Client: The target is a bacteriocin transport accessory protein from Bacilli: MGIIKGNIETGGIKELHAKRLVSLLKSNKKYYLYIGFQECPYCRDFSETLREFSSNANLPIYYFNLNSGNSKLNESDKKFIEKVLNESVNLRGTPTFLKIEKKKIIAKFEGSQTTIRDLNDIN

The starting nanobody, numbered sequentially like the target, is: EVQVVESGGGLVQPGGSLRLSCAASGFTFDSDLDRMAWYRQAPGNQHERVAIILGLSFTLYPDSVKGRFTISRDNAKNTGYLQMNSLKSEDTAVYYCARRVFDSSSRNYYDYWGQGTQVTVSS

The two are predicted to dock like this:
């Protein structure tokens, strides 16, 4: 995540814009989804853990930036993202790290206190 | 001491509008880093989140209020708002502003709530 000065976008983590997030959420793929934004110090604290995890991750890691992701969507796509993030994810803050398999949330970690052990346990 | 005080509630006819305010003191509100949410509770019901704002301007609303309620904040006044339009009798509840702030020394999130403000929608 291009958080503060962190370099979250290296190491195989792919930043998503909202249109691609819609496509991904509707797919039957398995992946990790990291939700944060550039100015978040808690996301900066988490970025070291995420970078370490990404070197050994068994699934793709995608990143959705709350501050940059939402412009120019049609209303149907906006409603879909809002429904998923509000109802399925119950997004309450950032950082939030998810494991998603076939449209189901398998694991959810909230906050910068998430450890490498937490992530390795779901790898 | 951090305090959160909700205000702006009252009695209103169906179809009317109210603007709730969420004033904070004892801590400076940083809109880029802090989460703000509005919850409501009617007698006999669980708390329902009716709005959340994350990052700069990312907002989520449940279907029950989408299109009628708008969350916003004014960092210069350290105050958040909930604009409620087209009010219905089922919107009758005590409304709470929840603010999550990061404490850099402990590296933990802390949630703060006020006493709430009553909104009554009655013909």
């Amino acid at each position: 995540m291009g958080i503060i000065k962190g370099n979250i976008e290296t190491g195989g983590i792919k930043e998503l814009h909202a249109k691609r997030l819609v496509s991904l959420l509707k797919s039957n793929k398995k992946y990790y989804l990291y939700i944060g934004f550039q100015e978040c110090p808690y996301c900066r604290d988490f970025s070291e853990t995420l970078r370490e995890f990404s070197s050994n991750a068994n699934l793709p890691i995608y990143y959705f930036n709350l501050n940059s992701g939402n412009s120019k969507l049609n209303e149907s796509d906006k409603k879909f993202i809002e429904k998923v993030l509000n109802e399925s994810v119950n997004l309450r803050g950032t950082p939030t790290f998810l494991k998603i398999e076939k449209k189901k949330i398998i694991a959810k970690f909230e906050g910068s206190q998430t450890t490498i052990r937490d992530l390795n346990d779901i790898n | 001491e951090v305090q959160v005080v909700e205000s702006g509630g009252g009695l209103v006819q169906p179809g009317g509008s109210l603007r709730l305010s969420c004033a904070a003191s004892g801590f400076t509100f940083d809109s880029d880093l802090d989460r703000m949410a509005w919850y409501r509770q009617a007698p006999g019901n669980q708390h329902e989140r009716v709005a959340i704002i994350l990052g700069l301007s990312f907002t989520l609303y449940p279907d029950s209020v989408k299109g009628r309620f708008t969350i916003s904040r004014d960092n210069a006044k350290n105050t958040g708002y909930l604009q409620m339009n087209s009010l219905k009798s089922e919107d009758t509840a005590v409304y709470y502003c929840a603010r999550r702030v990061f404490d850099s020394s402990s590296r933990n999130y802390y949630d703060y709530w006020g006493q709430g403000t009553q909104v009554t929608v009655s013909s």

Consultant: Every structure here, and every verdict on whether binding rises, falls or holds, comes from computation rather than measurement.

Client: What does glycine in place of the binder's Ser57 do?

Consultant: It scores far below the starting design. Ser57, in CDR2, only grazes the target's Asn67, yet the variant cannot be placed reliably. Contacts don't explain that; glycine may loosen the loop.

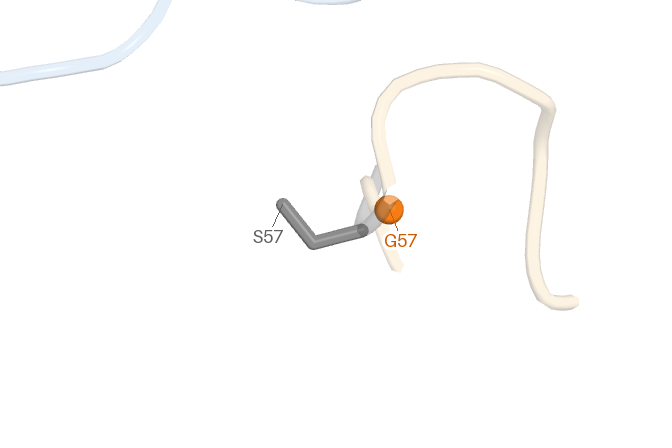
Glycine in place of Ser57, with no target residue near enough to draw; close-ups show old side chains gray, new ones orange and target residues blue. Only one of the repeated predictions is pictured each time, with dashes for its possible hydrogen bonds; only those that persist from model to model count as bonds in the text.

Client: And glutamate in place of Ser57, lysine in place of Leu60 and arginine in place of Tyr109?

Consultant: The calculation strongly disfavors them and finds no dependable pose. Leu60 lies against the target's Glu82, Leu85, Asn86 and Leu91, and Tyr109 against its Tyr42. Charges may suit these partly greasy surfaces poorly, but no swap is isolated.

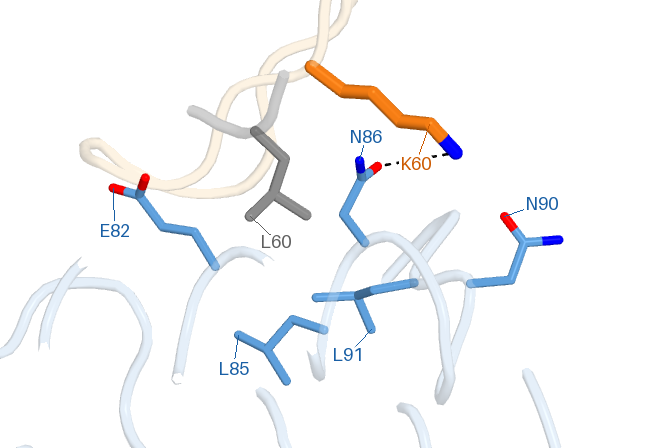
Lysine in place of Leu60, beside target Glu82, Leu85, Asn86 and Leu91.

Client: How about glycine in place of Phe102?

Consultant: It scores above the start and becomes the incumbent. This CDR3 position gives up its packing against the target's Tyr42, as does the binder's Tyr109, and Asp103 takes over there. The binder's Leu54 also gains target Arg92 and Gly93. Removing the ring perhaps lets the loops settle better.

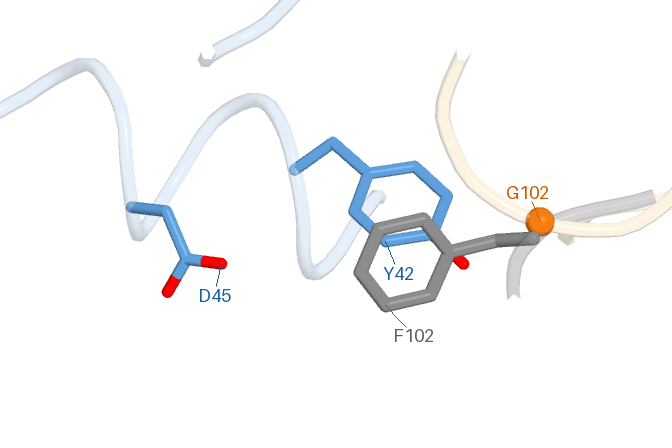
Glycine in place of Phe102, near target Tyr42 and Asp45.

Client: What of asparagine in place of Leu33, phenylalanine in place of Gly102 and histidine in place of Tyr109?

Consultant: That round scores below the incumbent. Position 33 leaves the target's Pro41, and with the ring restored, Asp103 loses target Tyr42 and a hydrogen bond to Ser112. Tyr109 hydrogen-bonds to the target backbone at Arg92 and Gly93, whereas the shorter histidine just rests on Gly111. Any of these losses could matter.

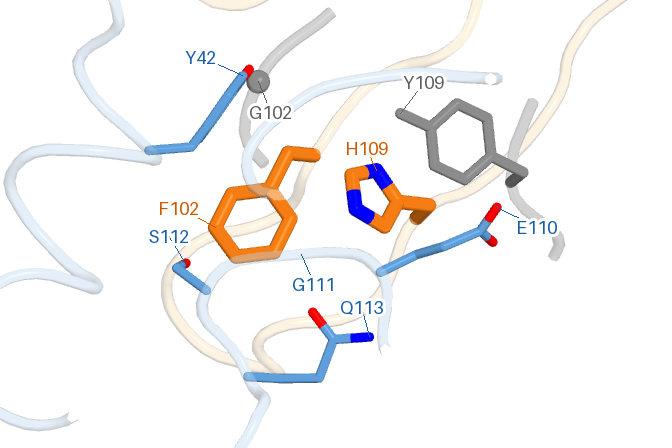
Histidine in place of Tyr109 and phenylalanine in place of Gly102, with target Tyr42, Gly111 and Ser112.

Client: Threonine in place of Leu54, tyrosine in place of Gly55 and histidine in place of Tyr109?

Consultant: They are heavily disfavored, and no trustworthy complex emerges. Leu54 covers the target's Leu66 and Leu91 through Gly93. Threonine offers less hydrophobic surface, tyrosine may crowd CDR2, and histidine may again forfeit the backbone bonds.

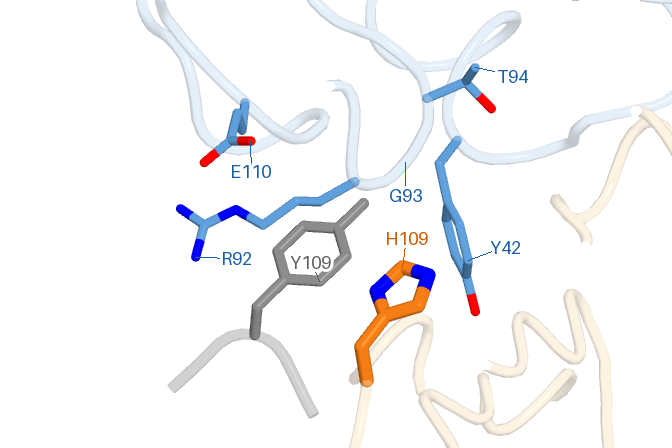
Histidine in place of Tyr109, near target Arg92, Gly93 and Glu110.

Client: Tyrosine in place of Arg35, with asparagine in place of Leu54?

Consultant: This pair falls far below the incumbent, again without a reliable pose. Arg35 only skims the target around Tyr42 and Arg92. A polar amide facing the target's leucines is a plausible culprit, though the new ring could also interfere.

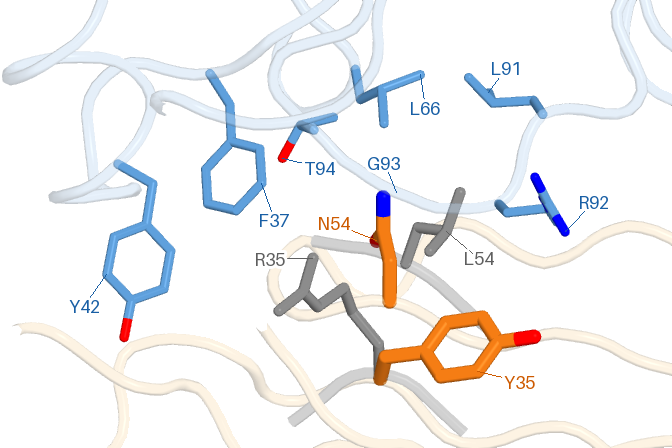
Asparagine in place of Leu54 and tyrosine in place of Arg35, with target Tyr42, Leu66, Leu91 and Arg92.

Client: What about tryptophan in place of Phe58 and methionine in place of Ser104?

Consultant: The calculation disfavors them. Phe58 sits on the target's Leu66 and Leu85; tryptophan spreads to Phe64, Asn70, Ile81 and Glu82 and bonds to the Leu66 backbone, but leaves Leu85. Methionine reaches the target patch around Arg92 and Glu110. Meanwhile the binder's Leu54 loses Leu66 and Gly93, so the extra bulk may displace useful packing.

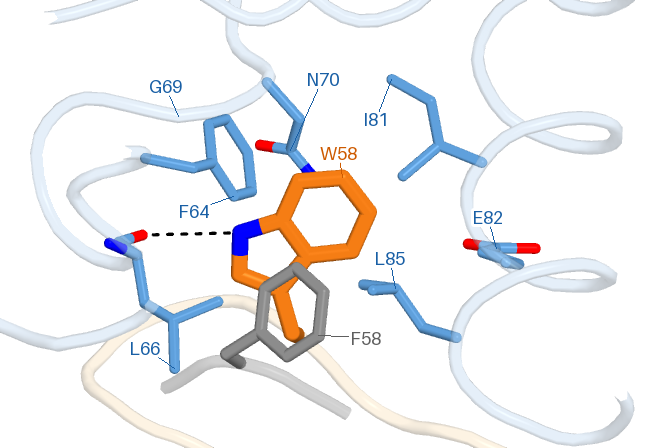
Tryptophan in place of Phe58, among target Phe64, Leu66, Ile81 and Leu85.

Client: And serine in place of Leu33?

Consultant: It scores about level, so the incumbent stays. Either side chain rests against the target's Pro41, suggesting that this CDR1 contact needs little bulk.

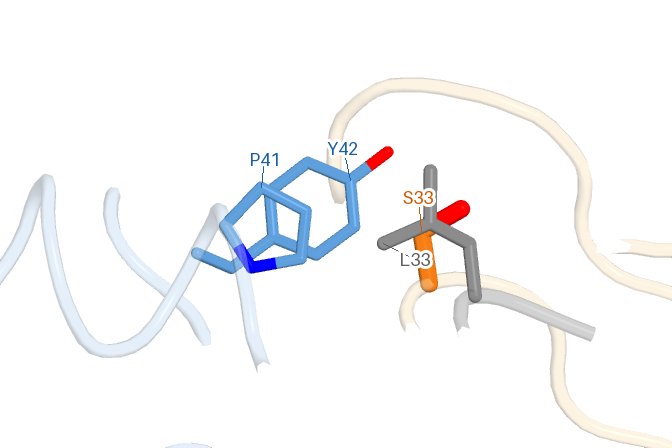
Serine in place of Leu33, beside target Pro41 and Tyr42.

Client: Suppose serine in place of Leu33 comes with valine in place of Arg35 and leucine in place of Ser104?

Consultant: That combination is favored, and all three swaps carry forward. Ser104 merely brushes the target's Gln113, while leucine lies across Arg92, Gly93 and Glu110; even charged residues offer carbon chains to pack against. Ser33 adds target Tyr42, and Val35 removes a positive charge near target Arg92. Since serine alone is neutral, the gain probably involves the other swaps, whose shares are unknown.

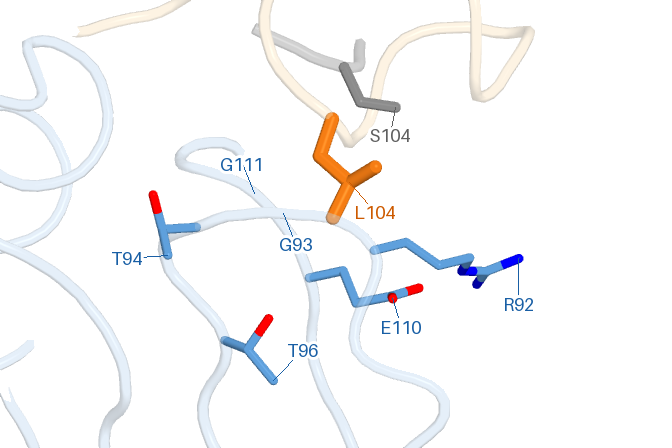
Leucine in place of Ser104, with target Arg92, Gly93 and Glu110.

Client: Tyrosine in place of Leu56 and glycine in place of Ser105?

Consultant: The pair scores above the incumbent and replaces it. Tyr56 keeps the backbone hydrogen bond to the target's Asn67 and adds packing against Asn67 and Glu39, while Gly105 largely lets go of target Gln113. The broad ring may help, as may a more pliable CDR3.

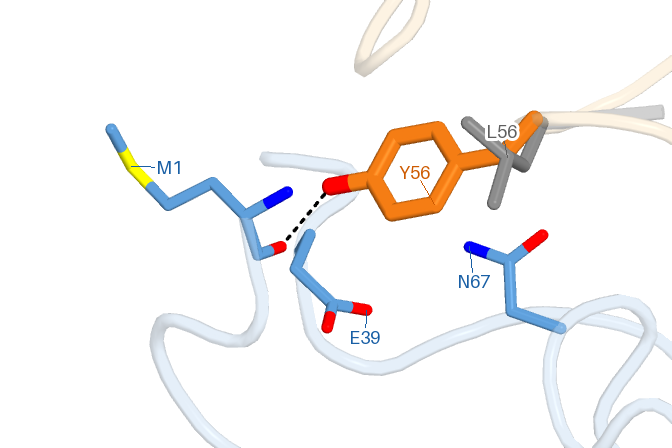
Tyrosine in place of Leu56, beside target Glu39 and Asn67.

Client: How do glutamine in place of Tyr56, histidine in place of Thr59 and phenylalanine in place of Gly102 fare?

Consultant: They are strongly disfavored, and the binder shifts on the target. Gln56 holds the target's Asn67 but loses Glu39, position 59 stays peripheral, and Phe102 returns to target Tyr42. The binder's Arg107 gains a salt bridge to Asp45, but its Asp32, Leu54 and Leu60 all shed contacts. The result fits a preference for glycine at 102 without isolating it.

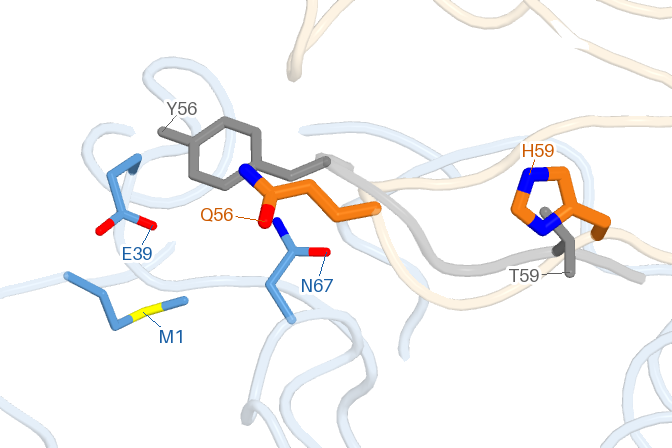
Glutamine in place of Tyr56 and histidine in place of Thr59, with target Glu39 and Asn67.

Client: Tryptophan in place of Asp103?

Consultant: It scores below the incumbent. Aspartate nestles against the target's Tyr42, Gly111 and Ser112, hydrogen-bonding to that serine's side chain and backbone. Tryptophan keeps only a faint touch on Tyr42, and the binder's neighboring Leu104 loses Arg92 and Glu110. A small hydrogen-bond acceptor seems to anchor this loop.

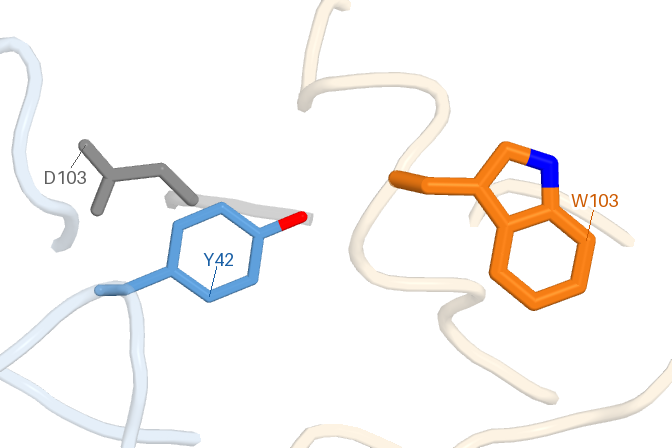
Tryptophan in place of Asp103, near target Tyr42.

Client: What about arginine in place of Ser31 and leucine in place of Asp32?

Consultant: The calculation disfavors this round. Position 31 goes from grazing the target's Phe37 to no lasting contact, and leucine meets target Glu39 just as aspartate does. The contacts leave the drop unexplained.

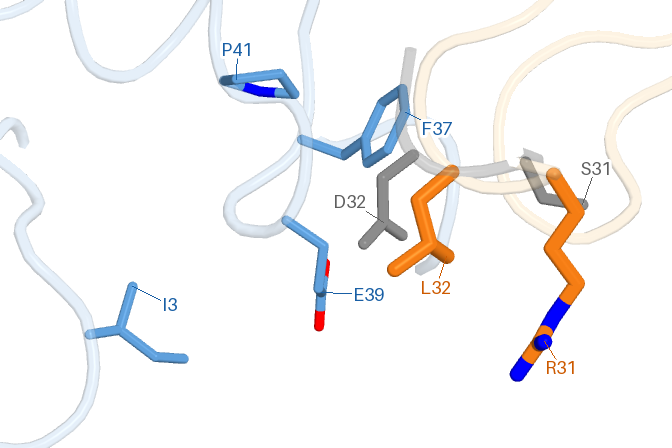
Leucine in place of Asp32 and arginine in place of Ser31, near target Phe37, Glu39 and Pro41.

Client: Valine in place of Leu54, serine in place of Tyr61 and glutamate in place of Leu104?

Consultant: Together they score far below the incumbent. Valine touches the target's Leu66 and Gly93 but misses Leu91 and Arg92, while position 61 remains marginal. Glu104 abandons leucine's patch, perhaps repelled by target Glu110, and the binder's Asp103 loses packing too. The blame may be shared.

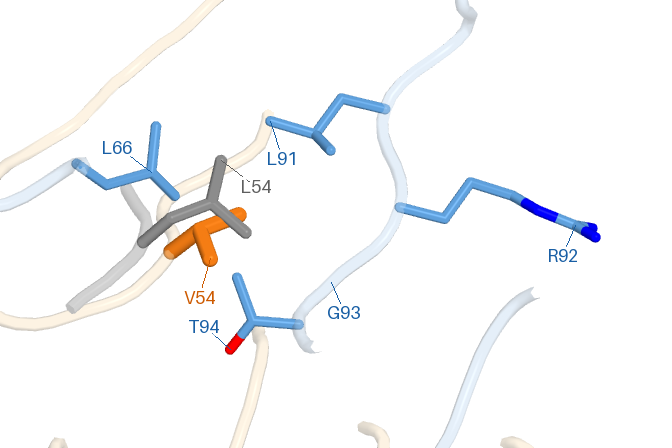
Valine in place of Leu54, with target Leu66, Leu91, Arg92 and Gly93.

Client: And tryptophan in place of Gly55?

Consultant: It is heavily disfavored, leaving no credible pose. Gly55 lies just within reach of the target's Phe37 and Asn67. As with the earlier tyrosine, there may be no room for a ring, or the loop may need glycine's backbone freedom.

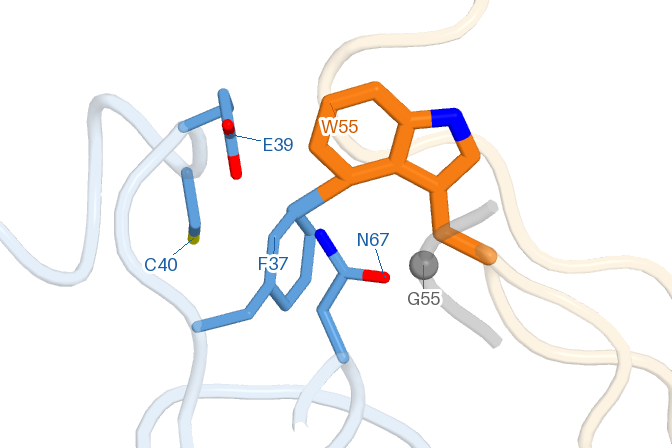
Tryptophan in place of Gly55, among target Phe37, Glu39, Cys40 and Asn67.

Client: Isoleucine in place of Leu54, with phenylalanine in place of Tyr56?

Consultant: They roughly tie with the incumbent, which is kept. Isoleucine retains the target's Leu91 and Gly93, trading Arg92 for Leu66. Phenylalanine makes no stable contact, and it is unclear why that brings no overall cost.

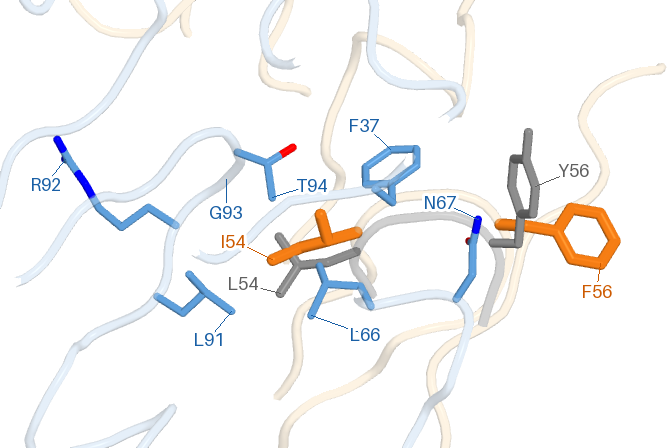
Isoleucine in place of Leu54 and phenylalanine in place of Tyr56, with target Leu66, Asn67, Leu91 and Gly93.

Client: Which design comes out on top?

Consultant: The one carrying Ser33, Val35, Tyr56, Gly102, Leu104 and Gly105. It scores far above the start, with a confidently predicted interface: EVQVVESGGGLVQPGGSLRLSCAASGFTFDSDSDVMAWYRQAPGNQHERVAIILGYSFTLYPDSVKGRFTISRDNAKNTGYLQMNSLKSEDTAVYYCARRVGDLGSRNYYDYWGQGTQVTVSS

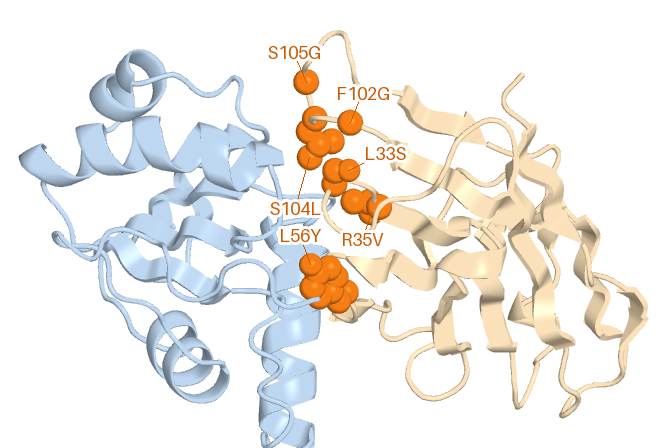
The final complex, with the target pale blue, the binder pale orange and side chains that differ from the start as orange spheres.

Client: So what does this target want from a binder?

Consultant: The predictions favor a hydrophobic CDR2 face, with leucine or perhaps isoleucine at 54, Phe58 and Leu60, over the target's Phe64, Leu66, Leu85 and Leu91. Beside it, the binder's Tyr56 meets Glu39 and Asn67. In CDR3 they favor glycine at 102, Asp103 bonding to target Ser112, and leucine at 104 against target Arg92, Gly93 and Glu110. The framework's Arg49, Asp63 and Lys66, never varied, supply polar links to target Asn86, Lys83 and Glu82 respectively.

Single swaps argue against glycine at 57, phenylalanine at 102 and tryptophan at 55 or 103. Combined swaps warn, less certainly, against smaller or polar residues at 54, tryptophan at 58, charge at 60 or 104, and replacing Tyr109.